Client: My antibody Fv covers a largely helical, arginine-rich surface of Rhodobacter glutaredoxin, along with the adjoining loops.

Target: MRVELYRTRNCTEGQQVALWLWRAGVPHGDRDLSDPAVSADLRKRTRIGISPVVLVDGRAVWGTAREQIRRLRGLGIG

Starting Fv: VH: EVQLQQSGAELVRPGALVKLSCKASGFTFKGYNMHWVKQRPEQGLELIGWIRPKNGRRIYDPKFQDKASITADTSSNTAYLQLSSLTSEDTAVYYCARWDEDDEEYWGQGTTLTVSS VL: DIKMTQSPSSMSASLGESVTITCKASRDENTAFSWYQQKPWKSPKTLIYYTSKLSDGVPSRFSGSGSGQDYSLTISSLESDDTATYYCLQWTGNNETFGSGTKLELK

Predicted structure:
């Protein structure tokens, strides 16, 4: 499965997801939502404009960092 | 209740090899990263590295890449730290810790290793 | 091997005072900081995750802040139980490193 993380760098929820992905050894993209092009692309694909968001094969996983991590674990990621 | 029980104190000679253990209970062992931390009084805390037993992912701090070997046995829920070519610099307390998910961290009680010349 | 710069290395303070301990990252990159408390002869305890998120059960008089290269732990309304050594831990995106520690003693 392709995993892509979208977040602003100083977002604590985003830091939690990013650290978990790294510790779990999950290959992923790490896109910076402070870039207007990245933010616009995410909104177009998902209608979501908050940090963080994980895309798994293009499908959005969102909510709190804890909820996203739980969802990723349930998909067998991590 | 989460517990990390570390093996007992070791007194060893320089040049030897030692294997320290950390037995886990109270959680699904393979789903969490197990960290090893070294503490000398003058140096404070130093991260050695960690292992994720589910997939065998291991990371070592560059200072320990040629010194330490971290492994895990999921059948016994035990993580191991092997230290080789021991010198007086390896005399320290060694902690294992579960540093993963849910903002909860648990630490073992520590193992004292003394390398006497 | 580059360690974080943690300062001060030691300090003394009185009950009820506020103190700040700082860690300076070696680079201004994507990062996350955690803060740990260790009392003599005990295992470390996590105080702060992800720059500013309090660990469960930690009193709100502990707070973390920072951005870029400069991160801090602030302890307000000091209590005698706060006598300990404090460490930061930096995650840089591909490595984790402890600061050198700050020993806090109450007068």
């Amino acid at each position: 499965m392709r995993v892509e993380l979208y977040r602003t760098r100083n977002c604590t929820e985003g830091q939690q997801v990013a650290l978990w992905l790294w510790r779990a050894g999950v290959p992923h993209g790490d896109r910076d939502l402070s870039d207007p092009a990245v933010s616009a692309d995410l909104r177009k694909r998902t209608r979501i404009g908050i940090s963080p968001v994980v895309l798994v094969d293009g499908r959005a996983v969102w909510g709190t960092a804890r909820e996203q991590i739980r969802r990723l674990r349930g998909l067998g990621i991590g | 209740e989460v517990q990390l029980q570390q093996s007992g104190a070791e007194l060893v000679r320089p040049g030897a090899l030692v294997k320290l253990s950390c037995k886990a209970s109270g959680f699904t062992f393979k789903g969490y990263n197990m960290h090893w931390v070294k503490q000398r009084p003058e140096q404070g805390l130093e991260l050695i590295g960690w292992i994720r037993p589910k997939n065998g992912r291991r990371i070592y701090d560059p200072k320990f890449q040629d010194k330490a070997s971290i492994t895990a046995d999921t059948s016994s829920n035990t993580a191991y730290l092997q230290l080789s070519s021991l010198t007086s610099e390896d005399t320290a307390v060694y902690y294992c810790a579960r540093w993963d998910e849910d903002d909860e961290e648990y630490w073992g009680q520590g193992t004292t290793l003394t390398v006497s010349s | 091997d580059i360690k974080m710069t943690q300062s001060p290395s030691s300090m003394s303070a009185s009950l009820g005072e506020s103190v700040t301990i700082t860690c300076k990252a070696s680079r201004d990159e994507n990062t996350a900081f955690s803060w740990y408390q260790q009392k003599p002869w005990k295992s470390p305890k996590t105080l702060i995750y992800y720059t500013s998120k309090l660990s469960d059960g930690v009193p709100s008089r502990f707070s973390g802040s920072g951005s870029g290269q400069d991160y801090s732990l602030t302890i307000s309304s000091l209590e005698s139980d706060d006598t300990a050594t404090y460490y930061c831990l930096q995650w840089t995106g591909n490595n984790e490193t402890f600061g050198s520690g700050t020993k806090l003693e109450l007068k």

What holds them together?

Consultant: All structures here are predicted, and every verdict on binding is computed from them, not measured. Numbering is sequential along each chain; binder residues carry VH or VL, and unprefixed residues are the target's. VH reaches W20, R23, R66 and R73, while VL covers much of the stretch from R7 to R23. Each design modifies the best so far, the template.

Client: What does VL Y50T + W91Q do?

Consultant: Predicted affinity is higher, so this becomes the template. VL T50 touches T12, where tyrosine lay against Q16 and L19. VL Q91 keeps L19 but gives up A18 and W22, and VH D100 gains a salt bridge to R73. Smaller side chains may let the Fv settle differently, though neither swap can take sole credit.

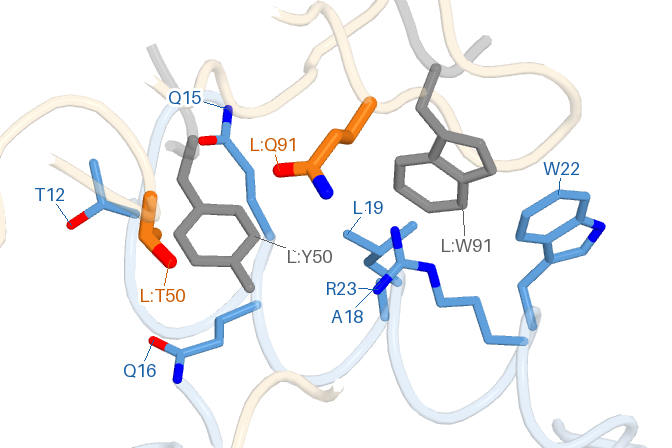
VL Y50T + W91Q near T12, Q16, L19 and W22, with old side chains gray, new ones orange and target residues blue. In every panel, a dashed line is a polar contact in that particular model; the text goes by what most predictions agree on, which may be fewer bonds.

Client: And VL N30P?

Consultant: It is predicted to destabilize the complex. In the template, this CDR-L1 asparagine rests on R9 and hydrogen-bonds to Q15 and the N10 backbone. Proline, lacking that amide, makes no lasting contact, and the salt bridge from VL D28 to R9 goes too.

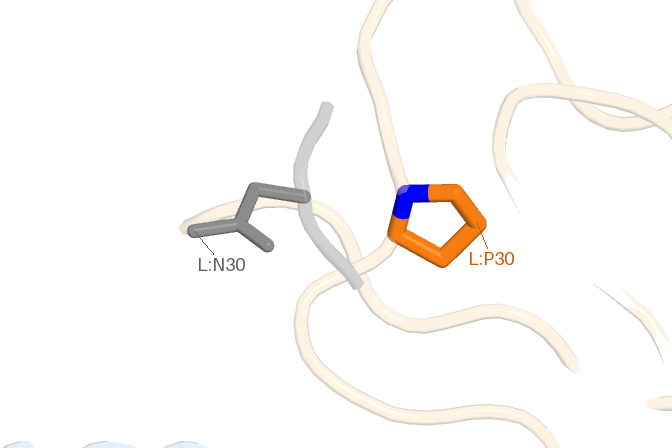
VL N30P, with the old binder laid onto the new pose.

Client: What about VH Y32F + VL D28E?

Consultant: Predicted affinity is lower. VH F32 meets R73 as tyrosine did, but VL E28 loses the R9 salt bridge despite keeping its charge. Side-chain length may matter there, although the swaps aren't separated.

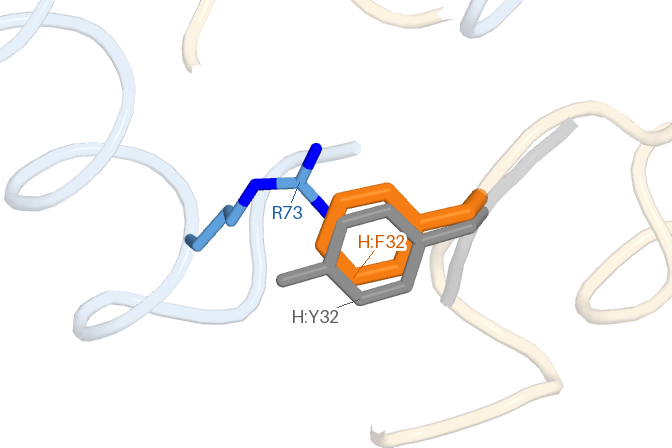
VH Y32F beside R73.

Client: How does VH N33D + VL Y49I fare?

Consultant: The pair is predicted to destabilize the complex greatly. VH D33 trades a hydrogen bond to the R23 backbone for a salt bridge, and VL I49 loses a faint Q16 contact. Meanwhile, VH G31 loses its bond to R73 and VH K54 its packing against G78, which may outweigh the new charge pair.

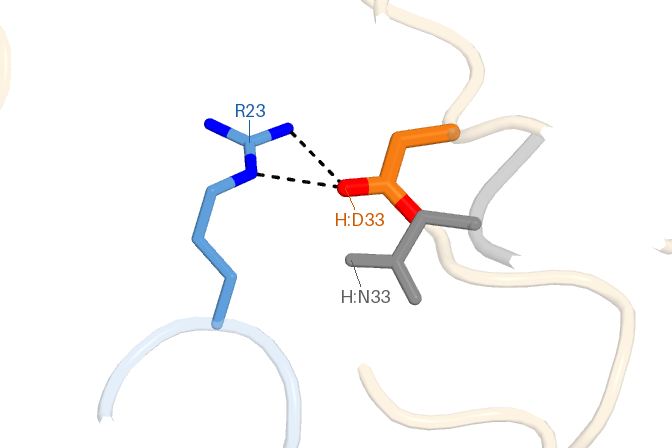
VH N33D beside R23.

Client: VH R52 sits near the like-charged R73. What happens with VH R52E?

Consultant: Predicted affinity is far lower. The CDR-H2 arginine lies against A24. With glutamate, no reliable binding arrangement emerges, so contacts can't explain the drop.

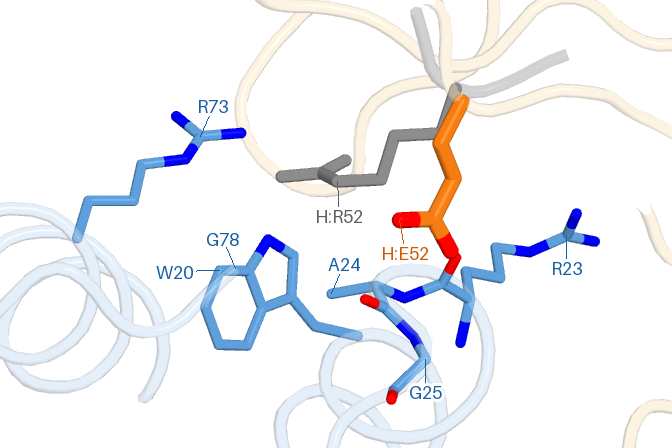
VH R52E amid R23, A24, R73 and G78.

Client: And VH R52Y + VL E96D?

Consultant: Strong destabilization is predicted. The swaps replace the arginine on A24 and shorten the CDR-L3 acid that pairs with R23. The modelled complex is too uncertain to show what either replacement does.

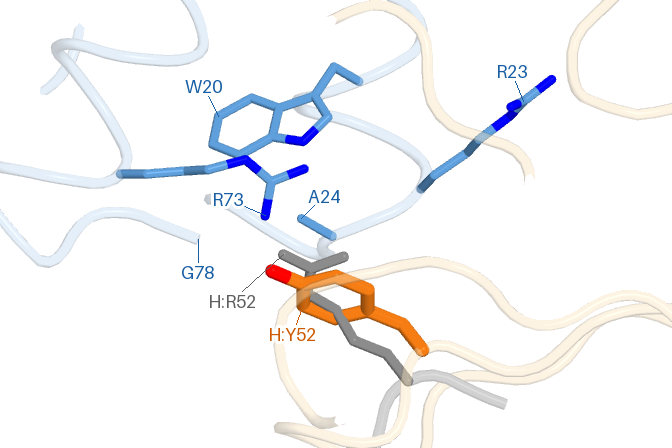
VH R52Y near A24, R73 and G78.

Client: What of VH D102S?

Consultant: This swap is predicted to stabilize the complex and joins the template. The CDR-H3 aspartate touched R66, I69 and R70 and paired with R73; serine keeps I69 and hydrogen-bonds to R73. R66 now forms a salt bridge with VH E104 and bonds to the VH D103 backbone. A small, neutral residue may help neighbouring acids find partners.

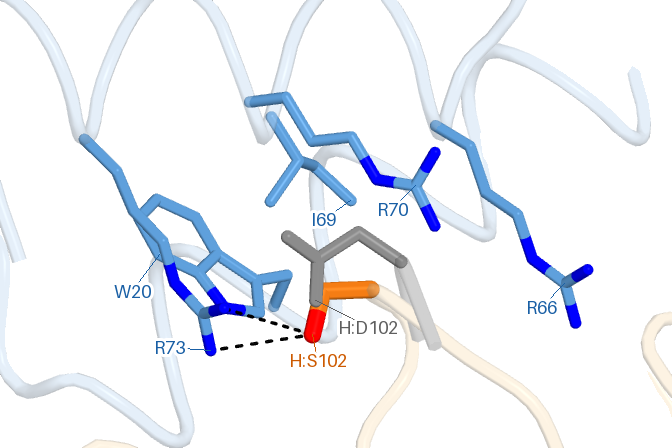
VH D102S among R66, I69, R70 and R73.

Client: How about VH W50D + VL N30E + VL Q91I?

Consultant: Predicted affinity is much lower. VH D50 replaces tryptophan's packing against R23 with a salt bridge, while VH E101 and VH H35 lose their bonds to that arginine. VL E30 leaves R9, N10 and Q15 for R7, and VL I91 only grazes L19, as before. The new charge pairs seem to displace existing interactions.

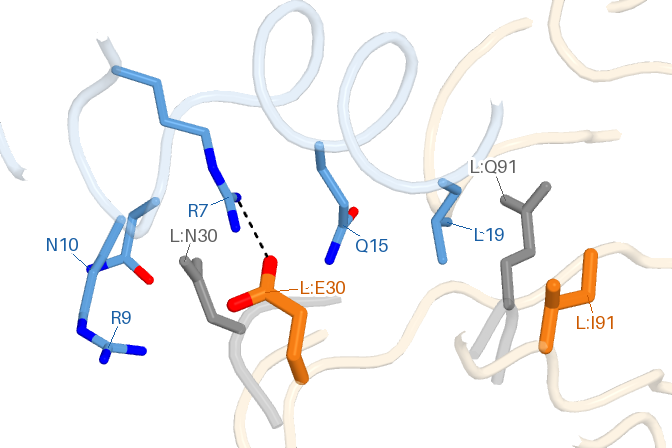
VL N30E + Q91I with R7, R9, N10, Q15 and L19.

Client: And VH E101D + VL Q91S + VL N94K?

Consultant: Predicted affinity is essentially unchanged, so the template stays. VH D101 keeps the R23 salt bridge but packs less widely, VL S91 gains a hydrogen bond to R23, and VL K94 only brushes W22, where asparagine packed. Gains and losses may cancel.

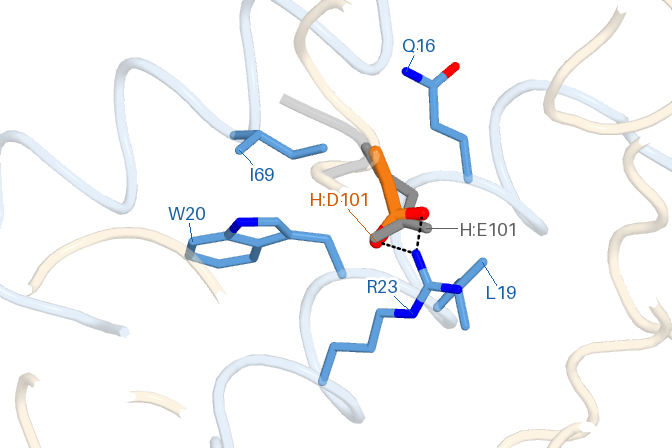
VH E101D near Q16, L19, W20 and R23.

Client: What comes of VL D28G + N30D + T50S?

Consultant: Together they are predicted to destabilize the complex. VL G28 has no side chain to pair with R9, and VL D30 turns to R7, abandoning R9, N10 and Q15. VL S50 still bonds to Q16 but loses packing there and at T12.

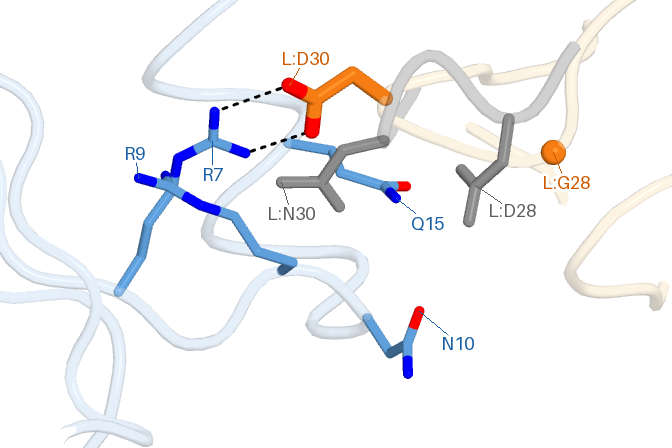
VL N30D + D28G with R7, R9, N10 and Q15.

Client: What about VH G31L + VH W50Y + VL D28L?

Consultant: This design has lower predicted affinity. VH Y50 adds a hydrogen bond to the R23 backbone, but VH L31 exchanges its backbone bond to R73 for packing. VL L28 loses R9, and nearby VL N30 loses its hydrogen bonds, plausibly part of the cost.

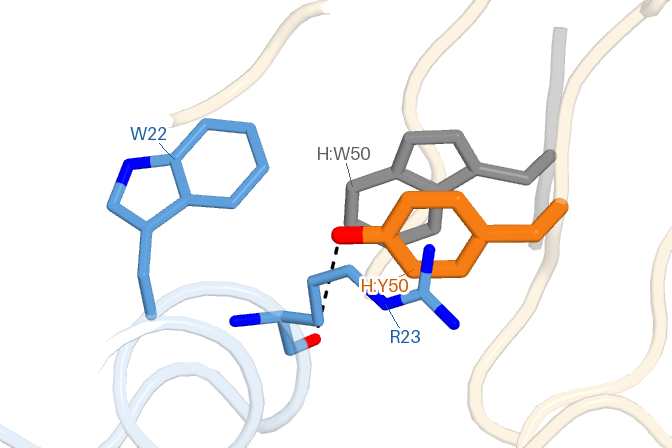
VH W50Y beside W22 and R23.

Client: And VH N33S + VL Y49H + VL N94K?

Consultant: Predicted affinity is higher, and all three enter the template. VH S33 eases away from R23, framework residue VL H49 keeps tyrosine's hydrogen bond to R66 without its packing, and VL K94 stays against W22. No contact is gained, so the contacts leave the improvement unexplained.

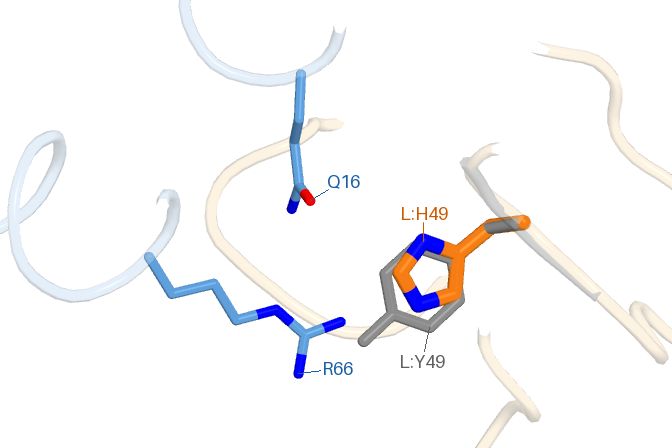
VL Y49H near Q16 and R66.

Client: What if VL T50Y restores the starting tyrosine?

Consultant: That is predicted to destabilize the complex sharply. Tyrosine touches Q16 but loses threonine's T12 contact, and VL H49 no longer bonds to R66. The ring is probably too bulky for this template.

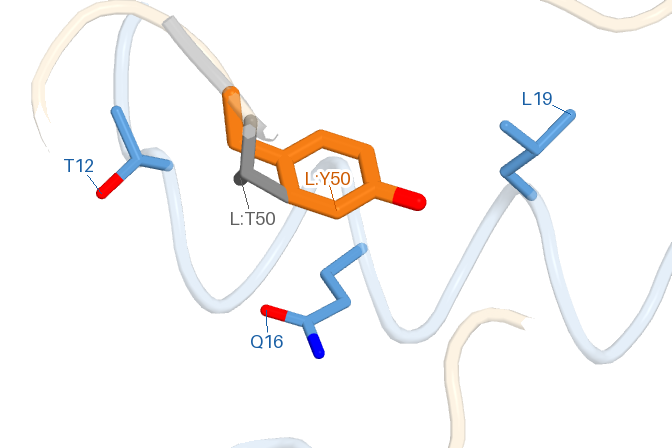
VL T50Y with T12, Q16 and L19.

Client: How does VL D28W do?

Consultant: Predicted affinity comes out lower. Tryptophan gives up the R9 salt bridge without finding another partner, and VL N30 lets go of R9, N10 and Q15. The aspartate appears to anchor this loop.

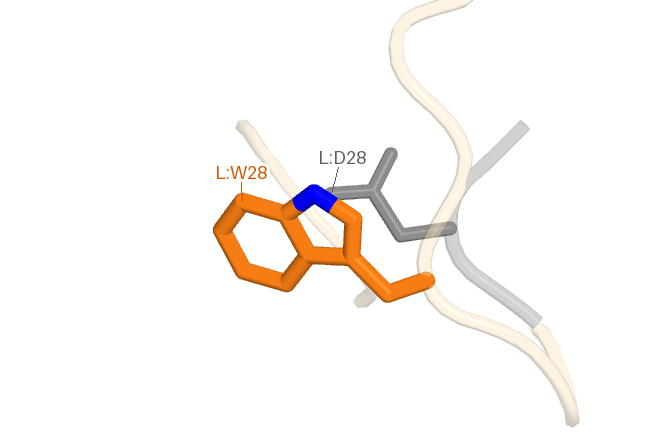
VL D28W, with the old binder superimposed on the new pose.

Client: And VH R52Y + R57I + S102D?

Consultant: The combination is predicted to destabilize the complex. VH Y52 keeps A24 and adds G78, but VH I57 cannot make arginine's hydrogen bonds to the W22 and R23 backbone. VH D102 leaves I69 and R73 for R66, which loses its salt bridge to VH E104. No single swap can be blamed.

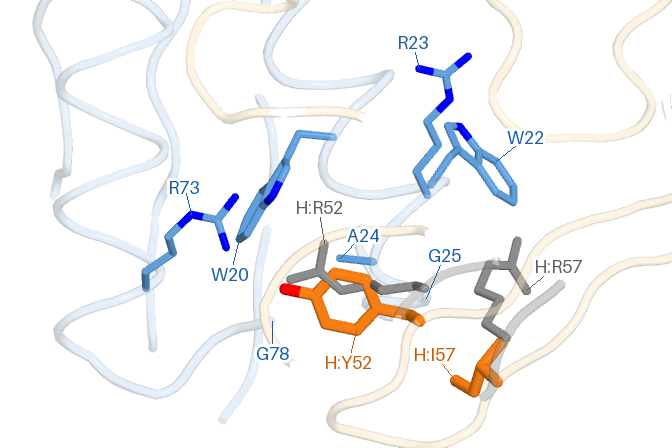
VH R52Y + R57I near W22, R23, A24, G25 and G78.

Client: What does VH I59W give?

Consultant: Lower predicted affinity. Tryptophan rests against W22, which isoleucine hardly reached, but VH R57 loses its bonds to the target backbone and VH S102 its bond to R73. The added packing seems not to repay those losses.

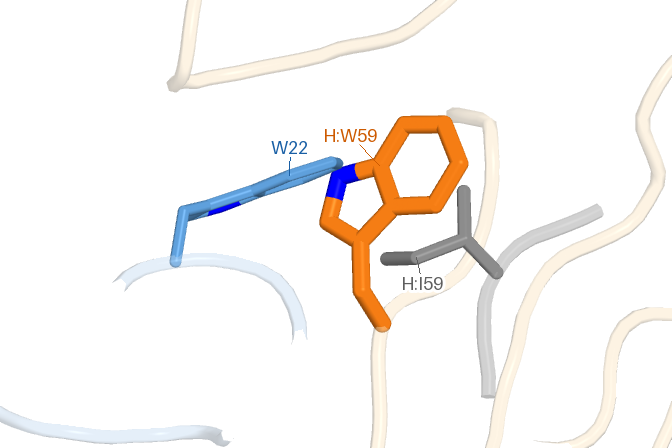
VH I59W beside W22.

Client: Which design is best overall?

Consultant: The one carrying VH N33S + D102S and VL Y49H + Y50T + W91Q + N94K. Its predicted affinity is far higher than the starting Fv's, and its interface is confidently modelled.

Final Fv: VH: EVQLQQSGAELVRPGALVKLSCKASGFTFKGYSMHWVKQRPEQGLELIGWIRPKNGRRIYDPKFQDKASITADTSSNTAYLQLSSLTSEDTAVYYCARWDESDEEYWGQGTTLTVSS VL: DIKMTQSPSSMSASLGESVTITCKASRDENTAFSWYQQKPWKSPKTLIHTTSKLSDGVPSRFSGSGSGQDYSLTISSLESDDTATYYCLQQTGKNETFGSGTKLELK

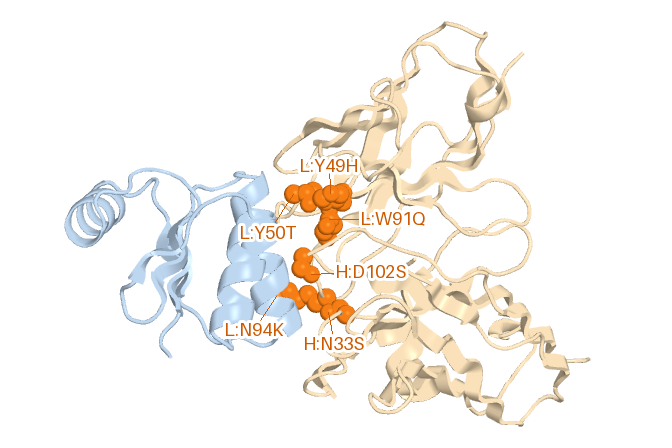
The whole final complex, with the target pale blue, the binder pale orange and side chains that differ from the start as orange spheres.

Client: So what does this target want from a binder?

Consultant: The predictions favor well-placed acids facing its arginines: VL D28 for R9, VH E101 and VL E96 for R23, VH D100 for R73, and VH E104 for R66. They also favor an amide at VL 30 for N10 and Q15, tryptophan at VH 50 against R23, and arginines at VH 52 and VH 57 along W22 to G25. Small hydroxyl side chains suit VL 50, as threonine, and VH 102, as serine; single swaps support both.

They argue against bulk at VL 50 or VH 59, replacing VL D28 or VL N30, and adding acids merely because the surface is positive. In these models, a new salt bridge often comes at the expense of established contacts.